Sequence edits to a minibinder for a glutamine amidotransferase

The target is a glutamine amidotransferase from Actinomycetes.

Target sequence: MTGPLAVVVPQRLSTGADPRIVAANRLFDLIVGLVEEAGLVPIVTDDPDYPLDDVGGVVLPGGGDVNPRRYGCTSSAAVYDVNDDQDHLDFTLTARARDARLPILGICRGAQVLNVAYGGDLHVDLPPGSVDHGGAVFSWHPVHLVPDTRVGAAHGMDQLVVASAHHQAVAVLGAGLIPTASAQDGLIEAFEAETGWIVAIQWHPEAPGVARHLQQAPFRAFADAVAQTSLGKVSAQGEDS

Starting binder: DDDGLSPAGRTRRIRRALRAWLEILKYHYKAGDIDRDAYEHNMADLRRQLRRHPRIERELEDLLDD

Here is the predicted structure of the unmutated complex.
């Protein structure tokens, strides 16, 4: 592996004039840009069977709501933009990337997909509380980062003010995940897997108005993990043969 | 391993993260940032994660019962 490493970014499949869908699709483009800035080659695909043999990782972007049936819950009037093809794409690539032991970075909806993939569930619609988590427009609130975690190390600080736009969130954290950031209301804002490099953040690092180095921090950590995992696989394969 | 951690290094990371998470929850509850229902929900979730790590759960038992 001598050239830039490729990573898969599953395409957003929802279209139309709903401002939340338009905003999510714009944020998707910003995530792809940050992947490129981290020195990776983003492969945008709508193929859940896209070959992962030469792929170094997966980035799960934001988007509409996961179908509540995927985590054993009944829907709510607040649920929007449920797209079963989007769920199929995102969950299939997640499962295949996990089986291949690839680094995964999940952002907003992508964090929720990761939690559900580990057997967790979501608040279908967040109850009123002391922290405004945003929606159609960003809200800005602090998160506390757990020290000695992947997200804590990526930012080099214990507290971060983040751009937030979500009405759902982790309720029951999936088995094999550990929480790594919280909002003041106790909501989980980041988590990571016990094994492998799988990191999820509920906020939007890609959002306009976030300081540039904080936009880049999770993507740089991801790129480092992609590079290290790629080198480890080459070394182990050579040793076995 | 594919994440660059030994089994012991992985366990130390998990222990530190779960302990820190518990301390964050207790801090926010004592500060009045979260109510009793939110606190109990998060504590139940943490106990589910700790059941996967019985040694860590025993180390934290006094804090969990507080």

Every structure here is computed rather than measured, and every outcome rests on a model's rating of the predicted interface.

Trial 1. What happens when the binder has lysine in place of both Arg13, in its first helix, and Arg48, in its second?

Prediction: The pair scores below the starting design and is dropped. Lys13 keeps the salt bridge to target Glu192 but loses arginine's hydrogen bonds to the backbone of target Ala193 and Glu194, perhaps because lysine has fewer donors. Lys48 only grazes target Val172, where arginine packed.

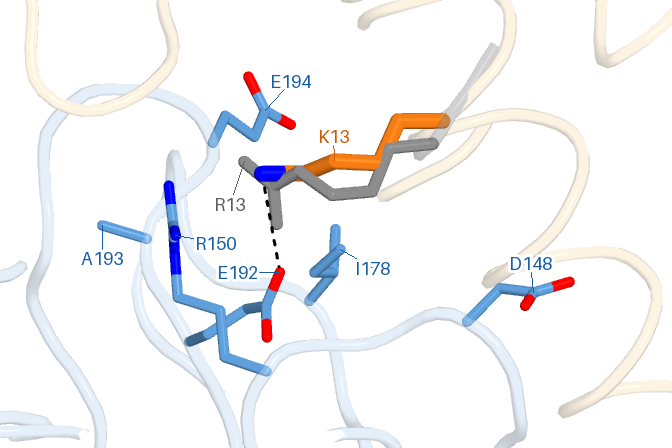
Lysine (orange) in place of binder Arg13 (gray), with target residues in blue, including Glu192, Ala193 and Glu194. Each close-up shows one of several predicted models, with close polar atoms joined by dashes; the discussion ignores those that don't recur across predictions.

Trial 2. How does the first helix fare with glutamine in place of Ile14 and arginine in place of Leu25?

Prediction: The calculation strongly disfavors this and finds no reliable binding arrangement. Ile14 lay against target Ile178 and Glu194, while Leu25 brushed target Gly186. Losing either hydrophobic side chain could weaken the interface or the binder's fold.

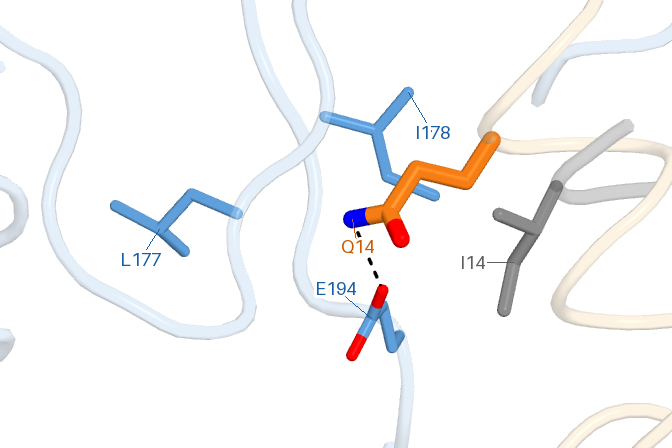
Glutamine in place of binder Ile14, with target Leu177, Ile178 and Glu194.

Trial 3. What if lysine in place of Arg13 comes with asparagine in place of His28, also in the first helix?

Prediction: Predicted affinity is far lower, and the binder's placement becomes uncertain. His28 rested on target Gln184. Lys13 still allowed a defined complex in trial 1, which casts suspicion on Asn28 without isolating it.

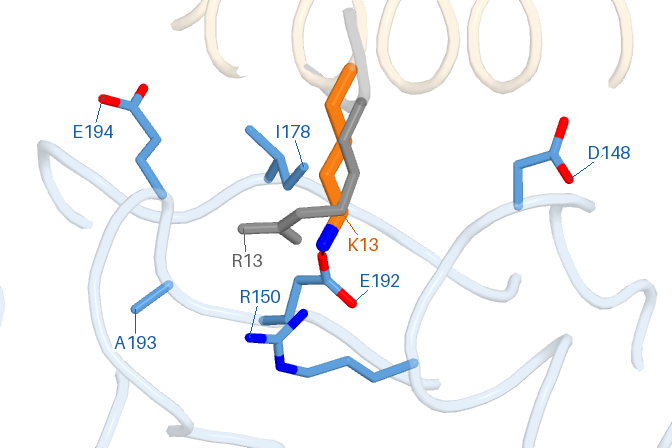
Lysine in place of binder Arg13, with target Arg150, Glu192 and Glu194.

Trial 4. What follows from glutamine in place of Asp2, in the binder's opening loop, and valine in place of His28?

Prediction: This scores far below the starting design, with no dependable complex. Glutamine lacks the charge for Asp2's salt bridge to target Arg101. Both replacements of His28 accompany large losses, suggesting that its ring matters, though neither is tested alone.

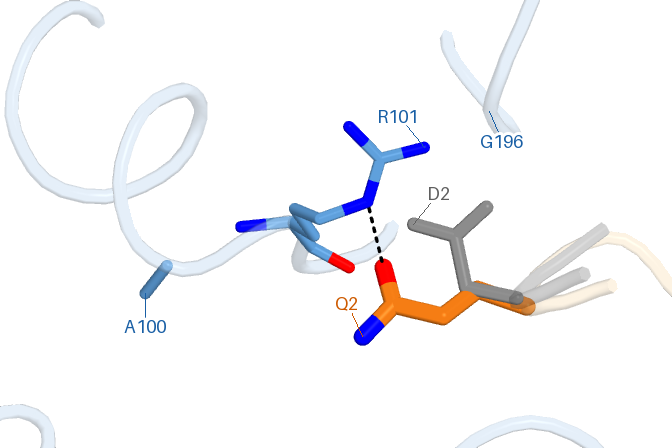
Glutamine in place of binder Asp2, with target Arg101 and Gly196.

Trial 5. How does the second helix respond to arginine in place of His41 and leucine in place of Gln49?

Prediction: The calculation favors the pair, making this the best design so far. His41 hydrogen-bonded to the backbone of target Ala171, whereas Arg41 finds no lasting partner. Position 49 trades hydrogen bonds to the backbone of target Leu173 and Gly174 for packing against target Ile178. That hydrophobic contact may outweigh the lost bonds, which include one from binder Asp45 to target Leu173, but either edit could be responsible.

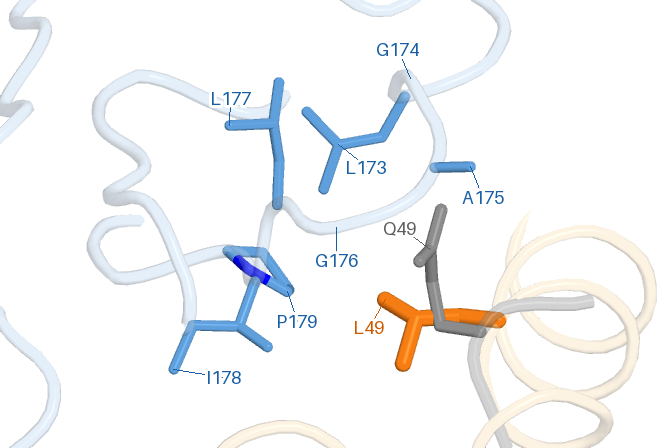
Leucine in place of binder Gln49, with target Leu173, Gly174 and Ile178.

Trial 6. What about glutamate in place of Asp45 and alanine in place of the new Leu49, both in the second helix?

Prediction: Predicted affinity is lower than for the best design so far. Glu45 packs against target Val172, which aspartate hardly reached, but Ala49 loses target Ile178. Alanine is probably too short to cover this hydrophobic patch.

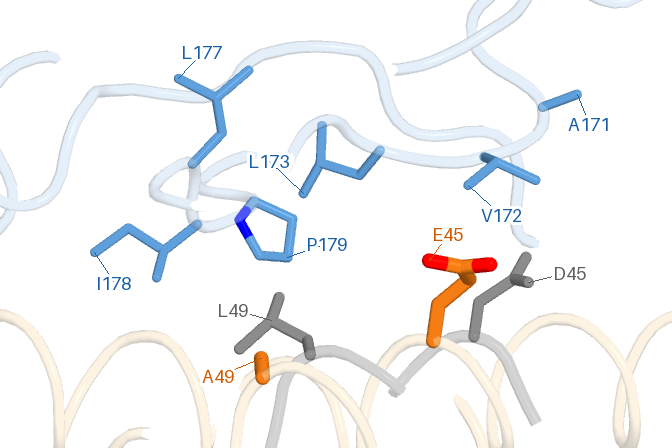
Glutamate in place of binder Asp45 and alanine in place of Leu49, with target Val172 and Ile178.

Trial 7. What comes of leucine in place of both Ile24, in the first helix, and Ile34, in the loop between the helices?

Prediction: The design scores about level, so the isoleucines stay. Leu24 holds target His144 but loses Val146, and Leu34 holds target Asp185 but loses Gly186. These similar side chains apparently preserve enough packing.

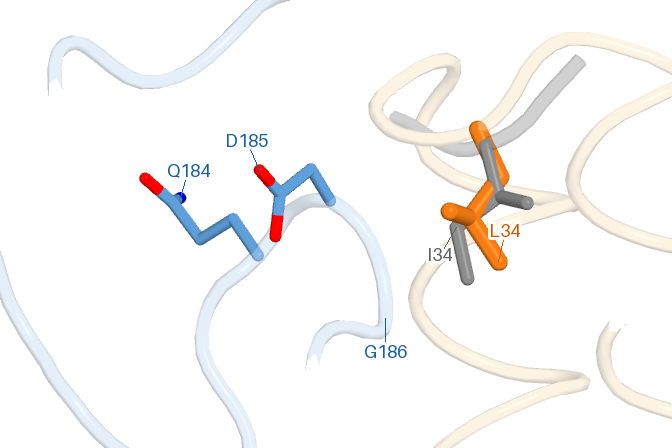
Leucine in place of binder Ile34, with target Gln184, Asp185 and Gly186.

Trial 8. What is the effect of asparagine in place of Asp45?

Prediction: Predicted affinity is much higher, and this becomes the best design so far. Aspartate only skimmed target Ala171 and Val172. Asparagine hydrogen-bonds to the backbone of target Ala171 and Leu173 and packs against Leu173. Its neutral amide can both donate and accept hydrogen bonds, which likely suits exposed backbone better than the carboxylate of aspartate or glutamate. Nearby, binder Arg41 now meets target His123, and binder Asn42 bonds to the backbone of target Gly186.

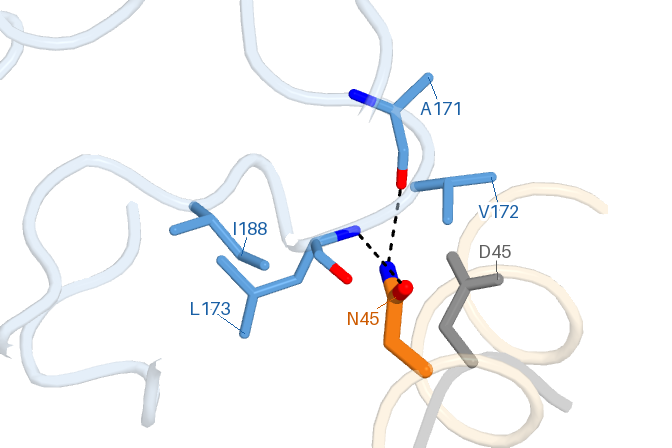
Asparagine in place of binder Asp45, with target Ala171, Val172 and Leu173.

Trial 9. How does histidine in place of Arg16, in the first helix, compare?

Prediction: The calculation shows no real preference, and Arg16 stays. His16 gives up the salt bridge to target Asp148 and gains no stable contact. The bridge may be worth little, or new contacts from binder Asp3 and Arg10 may compensate.

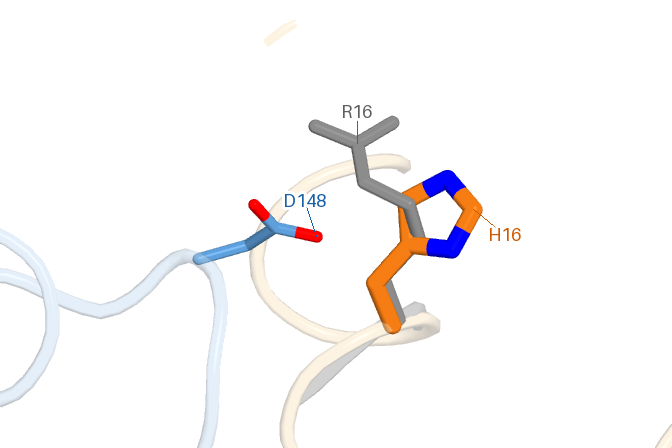
Histidine in place of binder Arg16, with target Asp148.

Trial 10. And serine in place of Arg52, late in the second helix?

Prediction: Predicted affinity is essentially unchanged, and Arg52 stays. Serine loses the salt bridge to target Glu194 with nothing to replace it. Water competes for surface charges, which may explain why the bridge seems dispensable.

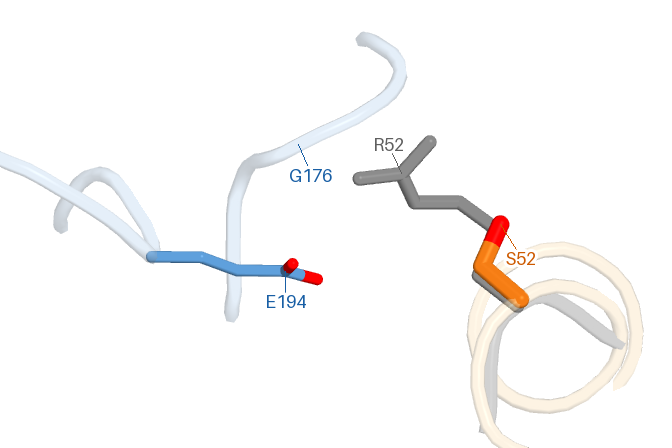
Serine in place of binder Arg52, with target Gly176 and Glu194.

Trial 11. What results from proline in place of Asn45 and lysine in place of Arg48?

Prediction: The pair is heavily disfavored, and the model cannot place the binder reliably. Proline cannot reproduce asparagine's bonds to target Ala171 and Leu173, and it tends to break helices. It is the likelier cause, though replacing Arg48, which lay on target Val172, may contribute.

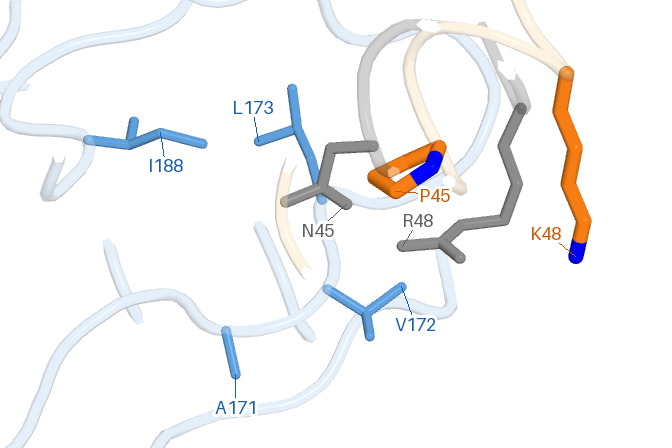
Proline in place of binder Asn45 and lysine in place of Arg48, with target Ala171, Val172 and Leu173.

Trial 12. What happens with arginine in place of Leu18, in the first helix, and aspartate in place of Leu49?

Prediction: This scores far below the best design so far. Both leucines packed against target Ile178. Arg18 still does, adding a salt bridge to target Glu194 and a hydrogen bond to the backbone of target Leu177, while Asp49 makes only glancing contact. Charges around a hydrophobic patch plausibly cost more than those bonds return. Farther off, binder His28 loses target Gln184.

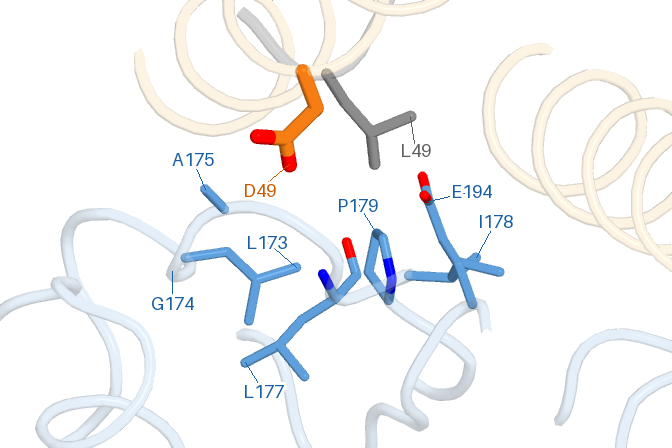
Aspartate in place of binder Leu49, with target Gly174, Ala175, Leu177 and Ile178.

Trial 13. How does the first helix do with phenylalanine in place of both Trp21 and Ile24?

Prediction: It scores above the best design so far and takes over that role. Phe21 keeps target Pro179 and Ile188 but gives up tryptophan's contacts with Val146, Ala181 and Ser182. Phe24 extends beyond target His144 to Ser182, Ala183 and Gln184. The edits sit a helical turn apart, so the smaller ring at 21 may make room for the larger side chain at 24, though their contributions cannot be separated.

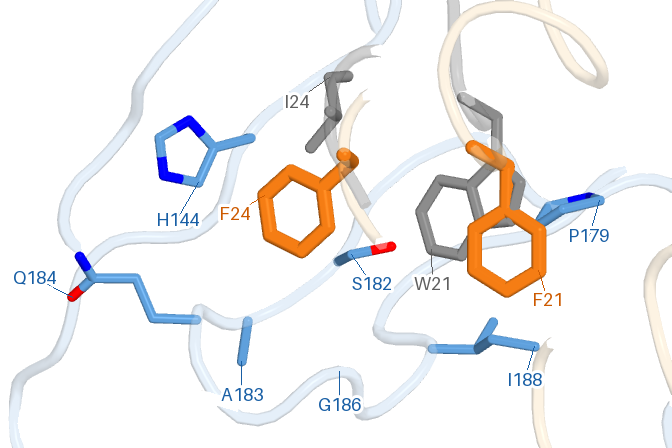
Phenylalanine in place of binder Trp21 and Ile24, with target His144, Pro179, Ser182, Gln184 and Ile188.

Trial 14. What about leucine in place of Ala17 and methionine in place of Leu25, in the same helix?

Prediction: The calculation disfavors this by a wide margin. Leu17 keeps alanine's contact with target Ile178 and adds Thr149, while Met25, like leucine, scarcely meets the target. These contacts do not explain the drop. Crowding at 17 is one possibility, since binder Asp3 loses hydrogen bonds to target Arg150 and Gly196.

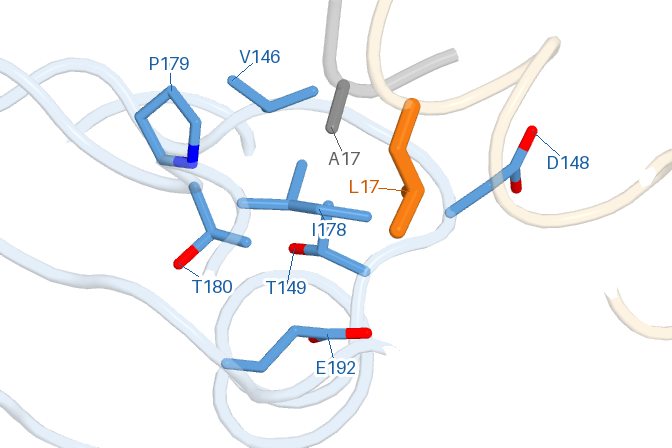
Leucine in place of binder Ala17, with target Thr149 and Ile178.

Trial 15. What does glutamate in place of Asp2 do?

Prediction: The two score about the same, and Asp2 stays. Aspartate now only packs against target Arg101, whereas the longer glutamate also forms a salt bridge. A bridge from a probably mobile chain end seems to add little.

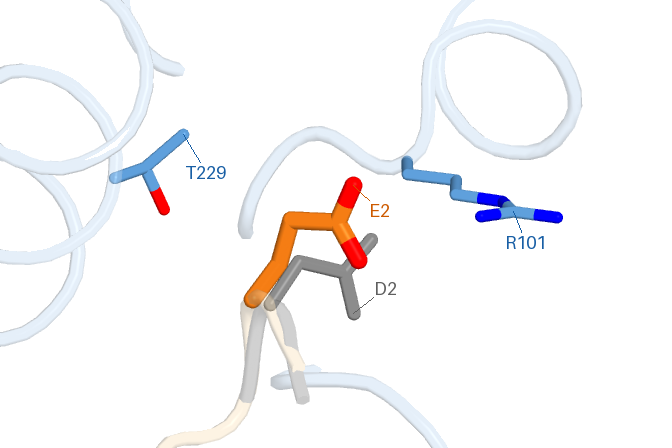
Glutamate in place of binder Asp2, with target Arg101.

Trial 16. What follows from glycine in place of Leu5, in the opening loop, and phenylalanine in place of Arg48?

Prediction: Predicted affinity holds roughly steady, and neither edit is kept. Gly5 loses a faint contact with target Arg150. Phe48 packs against target Ala175, whereas arginine was only grazing Val172, but binder Asn45 loses its bond to target Ala171. Gains and losses may cancel.

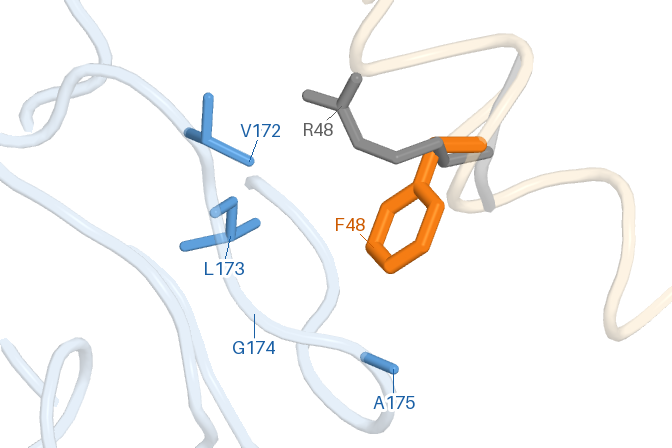
Phenylalanine in place of binder Arg48, with target Val172 and Ala175.

The best design overall comes from trial 13. It carries Phe21, Phe24, Arg41, Asn45 and Leu49, and scores far above the start, with a confidently predicted interface.

Final binder: DDDGLSPAGRTRRIRRALRAFLEFLKYHYKAGDIDRDAYERNMANLRRLLRRHPRIERELEDLLDD

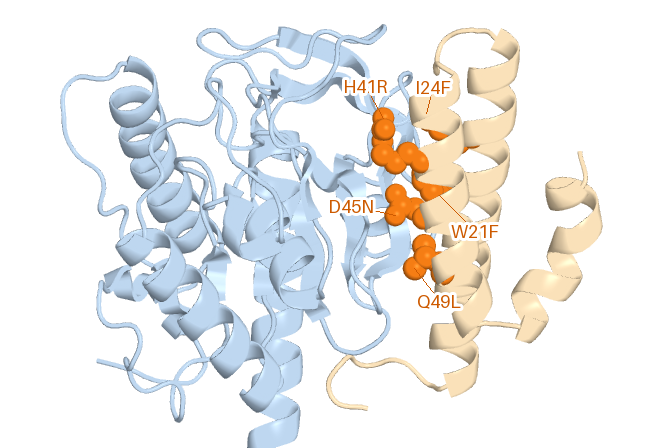
The final complex, with the target pale blue, the binder pale orange and side chains that differ from the start as orange spheres.

The predictions favor a binder that bonds to this target's exposed backbone and covers its hydrophobic surface. The clearest preference is asparagine at binder position 45, facing the backbone of target Ala171 and Leu173. Evidence from paired edits favors hydrophobic Ile14, Leu18 and Leu49 and a small Ala17 around target Ile178 and Pro179. It also favors phenylalanine at 21, on target Pro179 and Ile188, and at 24, spanning target His144 and Ser182 to Gln184. More tentatively, it supports keeping His28 against target Gln184 and Arg13 beside target Glu192.

Salt bridges from binder positions 2, 16 and 52 each make little predicted difference. The calculations argue against an acid or proline at 45, charged side chains at 18 and 49, alanine at 49 and extra bulk at 17, although all but aspartate at 45 are tested only alongside another edit.